A beta-barrel poses an awkward chemical problem: its strands spend most of their backbone hydrogen bonds on one another, leaving a binder to recognize a curved and largely greasy wall. The target here was an outer membrane protein beta-barrel domain-containing protein from Bacteroidales, and the binder was a 64-residue minibinder. All structures and effects on binding were computed, and only experiments could confirm them.

Target sequence: MKKFVMMLMLAVFSLGAYAQTQQGQSAVGFNIGYGFDSKNATLGVDYRYCITDAVRLSPSLTYFVKNDNHSTWAIDLNAHYVVKLSEMFGFYPLAGLSLSFWNWDAGHGLSHNETRLGANIGLGGEVYATDNLSIGLEVKYNIIKDFDQAMLGVRVGYSF

Starting binder sequence: DYYEVALKALKAFLSILYSLEADVDDDEDDEMKSFVLAMLSFAISFVKYGIKVAEEEKEKEENQ

The predicted pose of the binder on its target:
């Protein structure tokens, strides 16, 4: 396991970075993650748009892979401030809003739908693996009444 | 200093990841433990690389 992670990092570092975060650049991404209080794996997709060379907006959709009887989805809108530390590595503080949709099926036609508004604060890192491909990592704290939690995600993105 | 702030942020990031790793190690009931520990191991290595990059770029700035 540890050797596989090291090999993956070395393979990523063998490629030069391109300006994937210049103003006007778009990206799409897929991520897998984990919520540390809910103990759910997550699956997500996002779109990213660079408003400037540093400021990036990212709408996203996340599905919490669930235990029985619940489904939870989240739609987030996050802003990133991208700090490029080298041609191959950037990191970004982030903040944003989260809108989560909770659906319970309690049987006999009783279903409860709740929508909860929350906020995100976090940090991410990204490696620009090729001209268009990035590998990223995010940790964020999702602030929702009664359900705040730390979340970790690993992302693959394609910039265009 | 730009790189100094970046280093502090990345070191805080690493500290958070170690704390999460310790919490997961203590939880014997988490059926997803292997998955989470693999993610954390990757994340820790990733952030250590970022710290190394920031230190190297800071050193270049100071040597010019």
């Amino acid at each position: 396991m540890k050797k596989f992670v090291m090999m993956l990092m070395l393979a990523v570092f063998s490629l030069g970075a391109y300006a994937q975060t210049q103003q006007g650049q778009s990206a799409v991404g897929f991520n897998i993650g984990y919520g540390f209080d809910s103990k759910n794996a997550t699956l997500g997709v996002d779109y990213r748009y660079c408003i400037t060379d540093a400021v990036r907006l990212s709408p996203s959709l996340t599905y919490f892979v669930k235990n029985d009887n619940h489904s939870t989805w989240a739609i987030d809108l996050n802003a990133h401030y991208v700090v490029k530390l080298s041609e191959m590595f950037g990191f970004y503080p982030l903040a944003g809003l989260s809108l989560s949709f909770w659906n319970w099926d309690a049987g006999h036609g009783l279903s409860h739908n709740e929508t909860r508004l929350g906020a995100n604060i976090g940090l991410g890192g990204e490696v620009y693996a090729t001209d268009n491909l990035s590998i990223g990592l995010e940790v964020k704290y999702n602030i929702i009444k009664d359900f705040d939690q730390a979340m970790l995600g690993v992302r693959v993105g394609y910039s265009f | 200093d730009y790189y100094e702030v970046a280093l502090k942020a990345l070191k805080a990031f690493l500290s958070i990841l170690y704390s999460l790793e310790a919490d997961v190690d203590d939880d014997e009931d988490d059926e997803m433990k292997s998955f989470v520990l693999a993610m954390l191991s990757f994340a820790i290595s990733f952030v250590k690389y970022g710290i190394k990059v920031a230190e190297e770029e800071k050193e270049k700035e100071e040597n010019q």

The binder began with two helices laid against the barrel. On its first helix, Phe13 met target Leu123, Gly124, Leu137 and Val139; on its second, Phe46 covered a patch including target Phe89, Gly125 and Val127. Each variant was made from the running best and compared with it, and substitutions always refer to the binder.

L10A+F13Y was predicted to bind much more weakly. Binder Leu10 had rested on target Phe91, and binder Phe13 on the patch around target Leu123. The variant could not be placed reliably, but shortening one side chain and adding a hydroxyl to the other may both have suited this oily surface poorly.

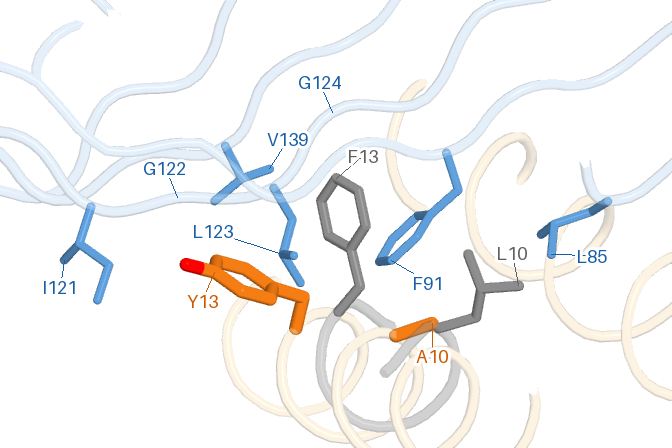
L10A+F13Y near target Phe91, Leu123 and Val139, with old side chains gray, new ones orange and target residues blue. Each close-up shows one of several predicted models, with close polar atoms joined by dashes; only those that persist from model to model count as bonds in the text.

M39Q+F42W+E57K was also expected to be a far weaker binder, and its position on the barrel was uncertain. Binder Met39 had lain against target Gly33 and Leu152, and binder Phe42 against target Val5, Met9 and Val154, while binder Glu57 only grazed the site. A buried amide or an oversized indole could each have been costly.

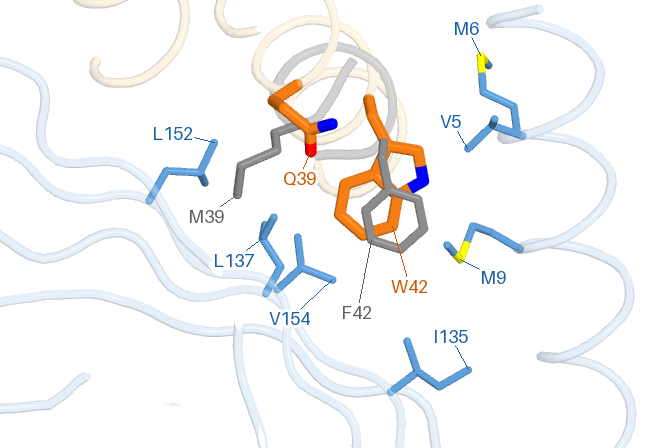
M39Q and F42W with target Met9, Leu152 and Val154.

Y3G+D30I was predicted to be deleterious. It removed the binder's Tyr3 ring from target Leu85 and the Asp30 carboxylate that hydrogen-bonded to target Tyr34. Glycine also tends to loosen helices, though no dependable model emerged to distinguish these explanations.

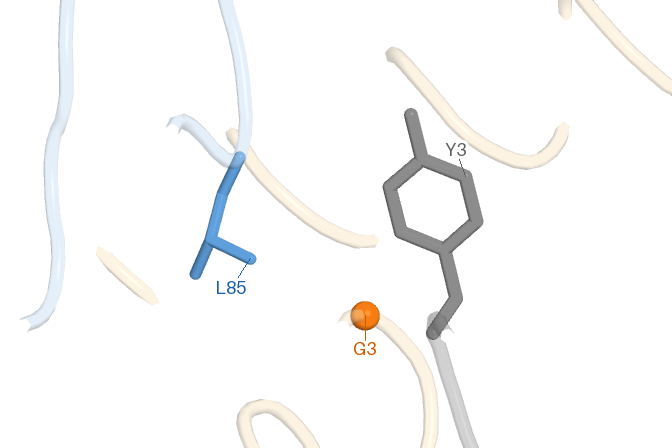
Y3G beside target Leu85.

F42M alone was predicted to weaken binding. No trustworthy arrangement was found for the variant, but since methionine is also hydrophobic, the loss suggested that the ring's shape or rigidity mattered against target Val5, Met9 and Val154.

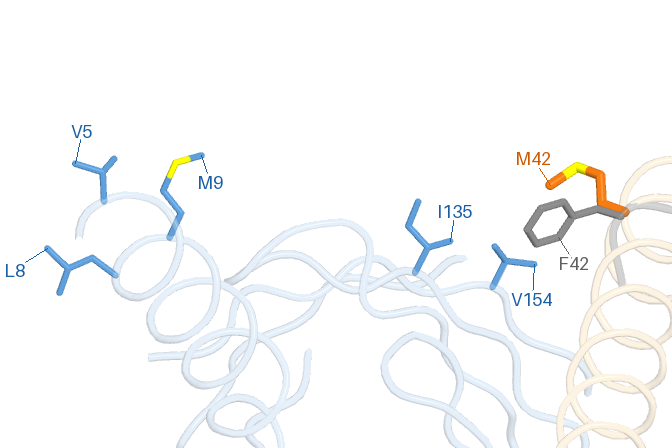
F42M with target Val5, Met9 and Val154.

With F46M+G50R, the prediction was again weaker binding, without a clear docking position. Binder Phe46 had spread across target Gly125, Val127, Gly136 and Leu137. Glycines leave shallow floors on a sheet, which a flat ring probably covers better than methionine does. The arginine, meanwhile, brought bulk and charge near target Leu85 and Phe89.

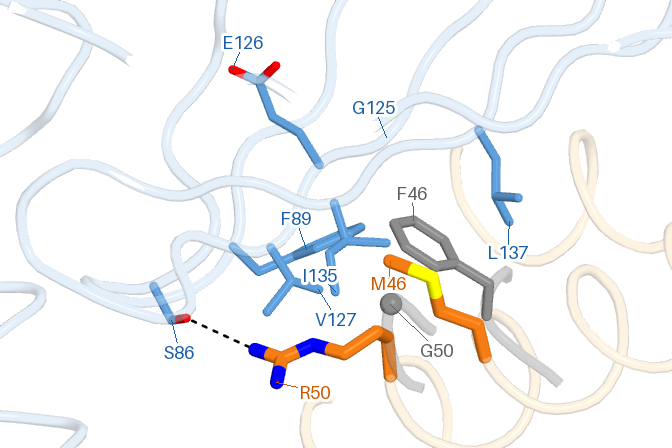
F46M+G50R with target Phe89, Gly125, Val127 and Leu137.

S45L+Y49E was expected to be a weaker binder. Binder Ser45 had only brushed target Met9, whereas binder Tyr49 had leaned on target Phe13 and Phe89. The new geometry was unresolved, but a carboxylate would plausibly be a poor partner for those rings.

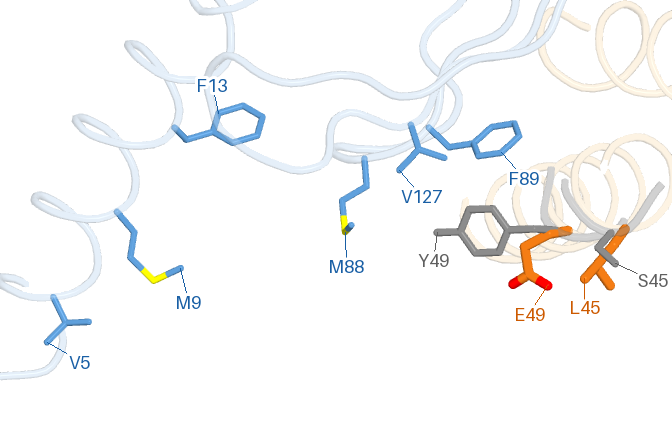
S45L+Y49E with target Met9, Phe13 and Phe89.

A12I+F35Y was predicted to be beneficial and became the running best. Binder Phe35 had touched target Ile32; the tyrosine instead lay against target Gly33, Tyr34 and Ala41 and hydrogen-bonded to the Gly33 backbone. Binder Met39 also gained target Val154. Position 12 made no consistent contact before or after, so a polar group finding a partner at position 35 was the likelier explanation, although it was not tested separately.

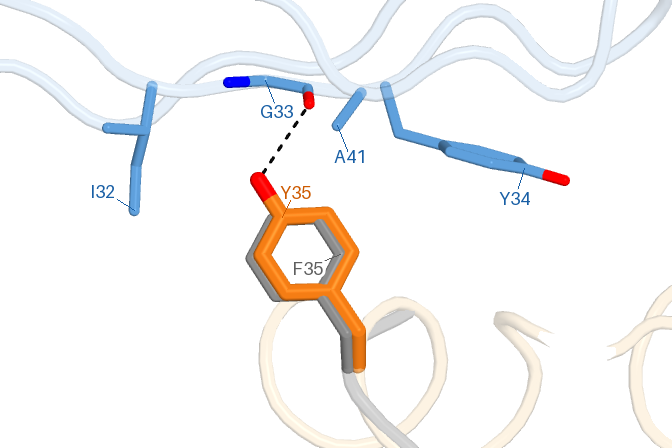
F35Y with target Ile32, Gly33, Tyr34 and Ala41.

F13L+A43L+G50D was predicted to be strongly deleterious and yielded no reliable complex. It took the binder's ring away from target Leu123, enlarged the alanine that fitted against target Leu137 and Leu152, and put an acid near target Phe89. Any of these could have disturbed the fit.

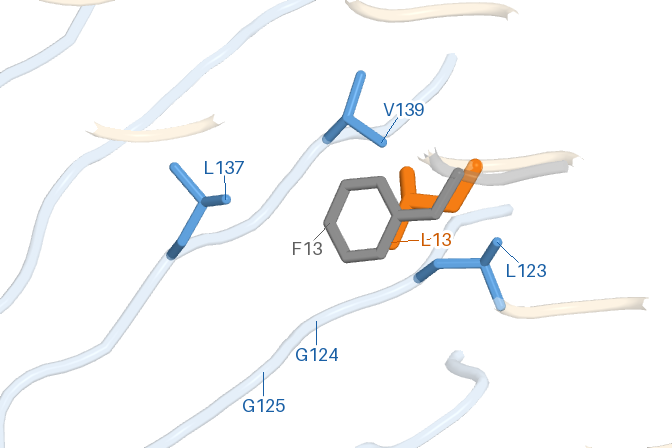
F13L, with the variant laid onto the earlier design's pose, near target Leu123, Leu137 and Val139.

Y49A+E57R was predicted to bind more weakly. Binder Arg57 reached target Ser86, which the glutamate had hardly met, but binder Ala49 lost the tyrosine's contact with target Phe89. The peripheral gain apparently did not repay the missing aromatic surface.

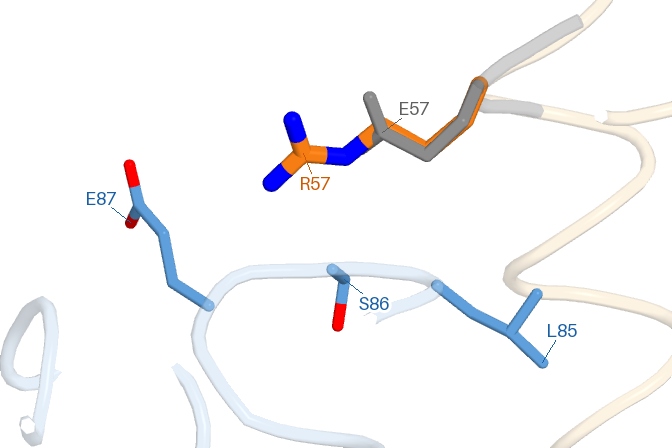
E57R beside target Leu85, Ser86 and Glu87.

A9G was expected to be a stronger binder and was carried forward. The alanine had packed against target Phe91, whereas the glycine only skimmed Phe91 and Leu123, and binder Asp30 lost its hydrogen bond to target Tyr34. These contacts did not explain the improvement.

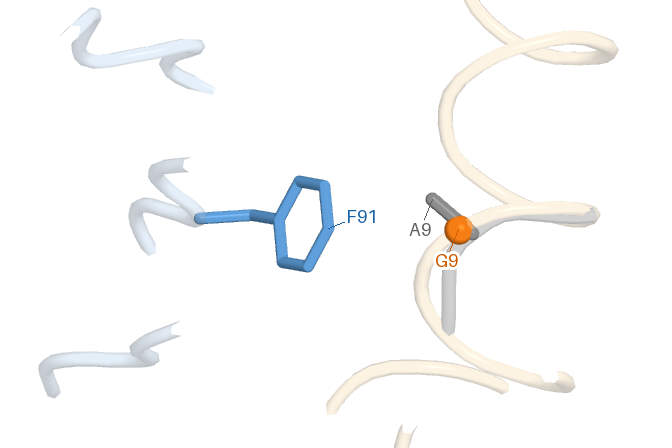
A9G beside target Phe91.

For D25E+L40A+E57V, predicted binding fell sharply. Binder Leu40 had bridged target Phe36 and Leu152, but alanine scarcely reached Leu152. Binder Met32 also lost target Ala41, although binder Leu17 gained target Leu152 and the Asp30 hydrogen bond returned. Positions 25 and 57 made little contact either way, so a cavity at position 40 was the most plausible cause.

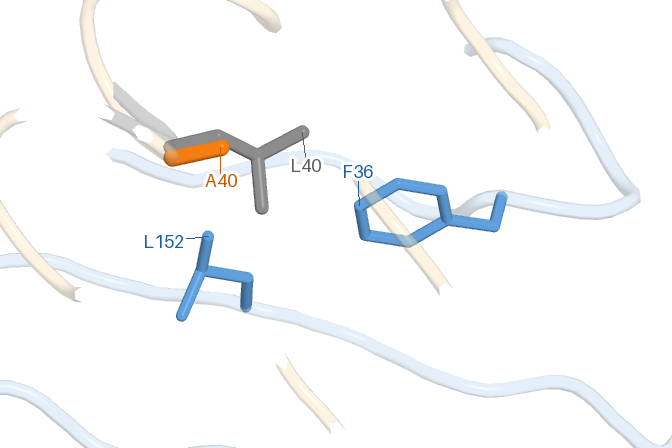
L40A with target Phe36 and Leu152.

I16T was predicted to be neutral and was not kept. The threonine largely gave up the isoleucine's contact with target Val139, and binder Met32 lost target Ala41, while binder Glu28 picked up target Tyr34 and Lys39. Either these shifts offset each other or position 16 contributed little.

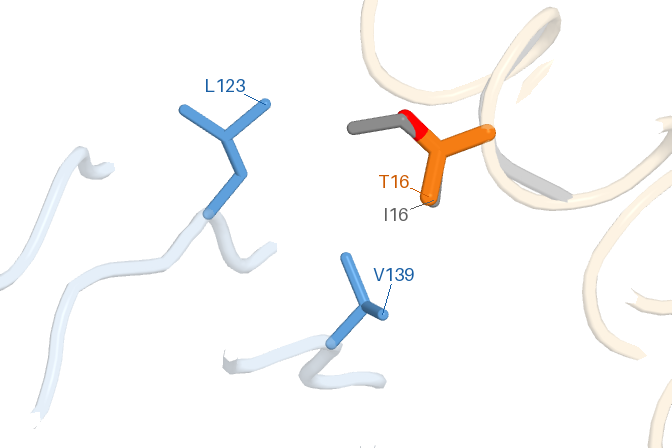
I16T with target Leu123 and Val139.

V36M+M39N was expected to be a much weaker binder. Binder position 36 kept its partners, target Tyr34 and Phe36. Binder Met39, however, had contacted target Ile32, Gly33, Leu152 and Val154, and asparagine only grazed the latter two. Together with the earlier glutamine variant, this suggested that an amide was ill suited to this nonpolar patch.

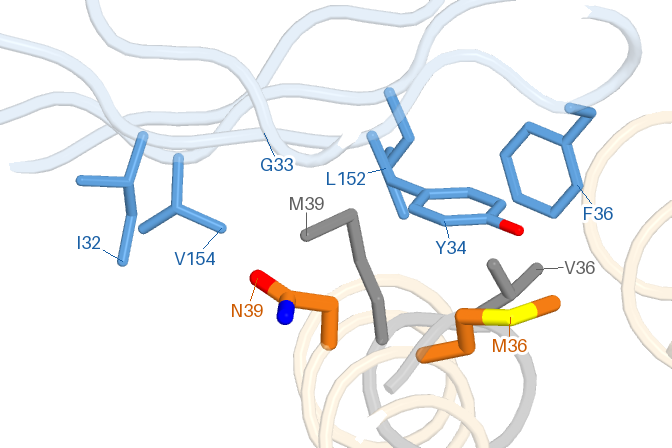
V36M+M39N with target Ile32, Tyr34, Phe36 and Leu152.

F46H+Y49W was predicted to be deleterious. Binder Trp49 kept target Phe89 and Val127 and added Met88, but binder His46 retained only target Leu137 from the phenylalanine's broad footprint. A smaller, more polar ring seemed unable to cover that floor.

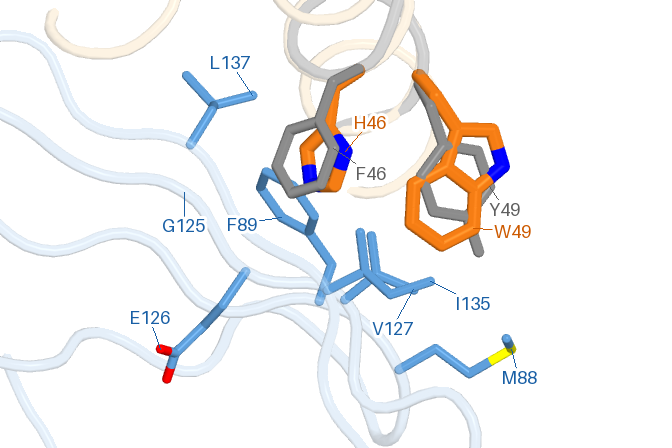
F46H+Y49W, with the old binder laid onto the new pose, near target Met88, Phe89, Val127 and Leu137.

F13M+D23R+M39L was predicted to bind more tightly and became the running best. Binder Asp23 had lacked a lasting partner, whereas arginine formed a salt bridge with target Asp37 and a hydrogen bond to the backbone of target Phe36. Binder Met13 kept target Phe91, Leu123 and Gly124 but released Leu137 and Val139, and binder Leu39 kept only target Ile32 and Gly33. Binder Leu17 gained target Val139 and Leu152. The new polar contacts may have driven the gain, but the three substitutions were never separated.

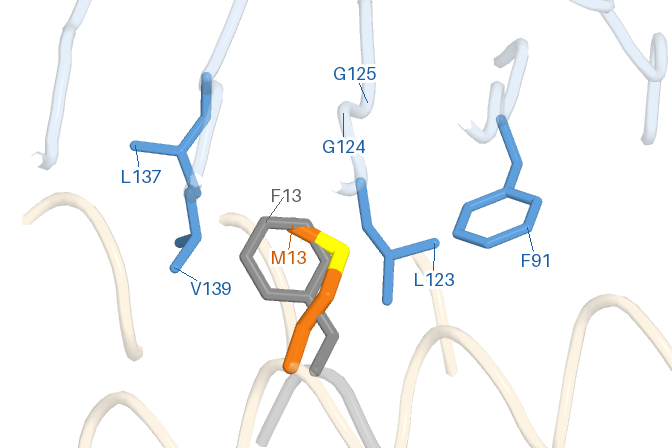
F13M with target Phe91, Leu123, Gly124 and Val139.

L10M+I12Y+A43L was predicted to weaken binding greatly, and no convincing placement was found. Binder Leu10 had contacted target Phe89 and Phe91, and binder Ile12 had by then settled against target Leu123. A43L had now appeared in two large losses, suggesting crowding against target Leu137 and Leu152, though other substitutions accompanied it both times.

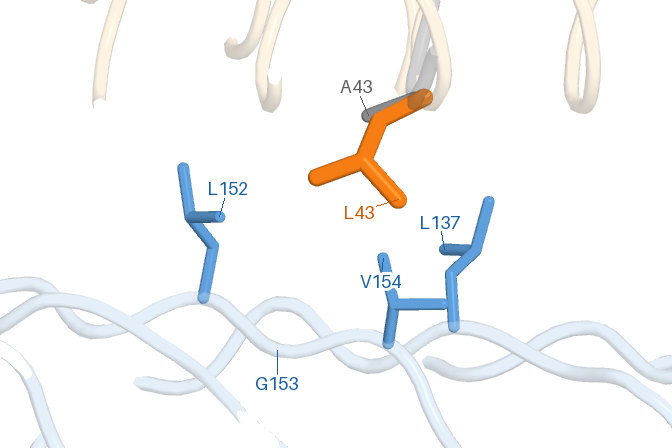
A43L with target Leu137, Leu152 and Val154.

Y3D+L10F+M13Y was expected to be a far weaker binder. Binder Asp3 nearly lost target Leu85, and binder Phe10 traded target Phe89 for Leu85 and Gly125. Binder Tyr13 touched target Leu123 and Val139 but left Phe91 and Gly124, and binder Arg23 lost its backbone hydrogen bond. Two bulkier residues may have shifted the first helix, and the acid offered little to a leucine.

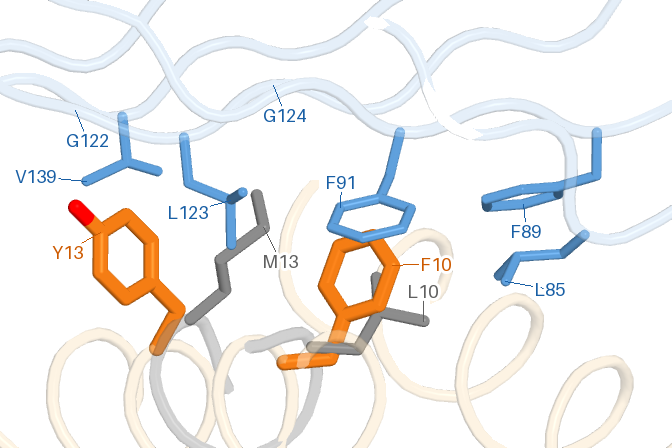
L10F and M13Y with target Leu85, Phe91, Leu123 and Val139.

Y2K+L17V was predicted to be beneficial and was kept. Binder Lys2 preserved the tyrosine's packing on target Val83 and added a hydrogen bond to the backbone of target Lys84. Binder Val17 withdrew from target Leu152 and only brushed Val139. Binder Met13 exchanged target Phe91 for Leu137 and Val139, and binder Ile16 also met Val139. The hydrogen bond, the repacking or both could have helped.

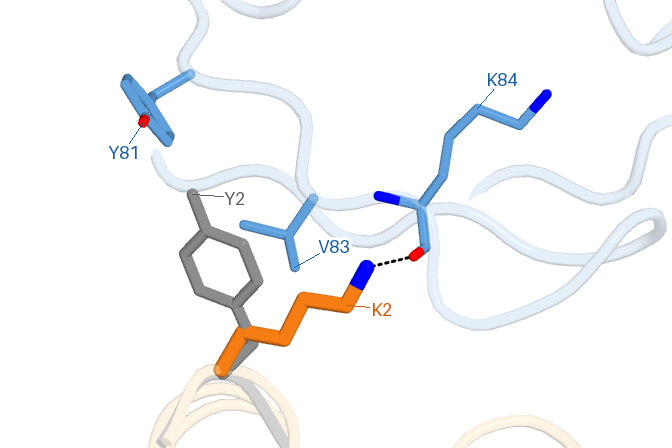
Y2K with target Tyr81, Val83 and Lys84.

That variant was the best overall, and it was predicted to bind far more tightly than the start, with a confidently modelled interface. It carried Y2K+A9G+A12I+F13M+L17V+D23R+F35Y+M39L.

Final binder sequence: DKYEVALKGLKIMLSIVYSLEARVDDDEDDEMKSYVLALLSFAISFVKYGIKVAEEEKEKEENQ

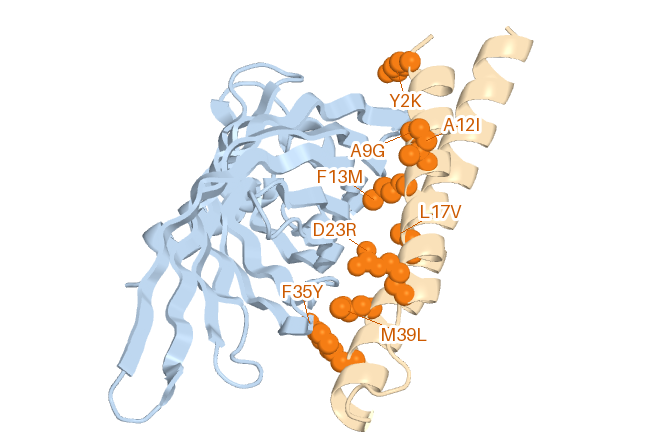
The final complex, with the target pale blue, the binder pale orange and side chains that differ from the start as orange spheres.

For this target, the predictions favor a closely fitted hydrophobic core. On the binder's second helix, that means phenylalanine at 46 over target Gly125 and Val127, phenylalanine at 42 against target Val154, and tyrosine at 49 against target Phe89. It also means leucine or methionine at 39, leucine at 40 and a small alanine at 43. On the first helix, the favored residues are tyrosine at 3, leucine at 10 and methionine or phenylalanine at 13, covering target Leu85, Phe91 and Leu123.

Polar groups were favored where they found a partner: binder Tyr35 and Lys2 at the target backbone, and binder Arg23 at target Asp37. The predictions argue against amides at binder position 39, tyrosine at 13, extra bulk at 43, and shrinking or adding polarity to the rings at 3, 42, 46 and 49. Most of these preferences came from combined substitutions, so they remain inferences about the individual positions.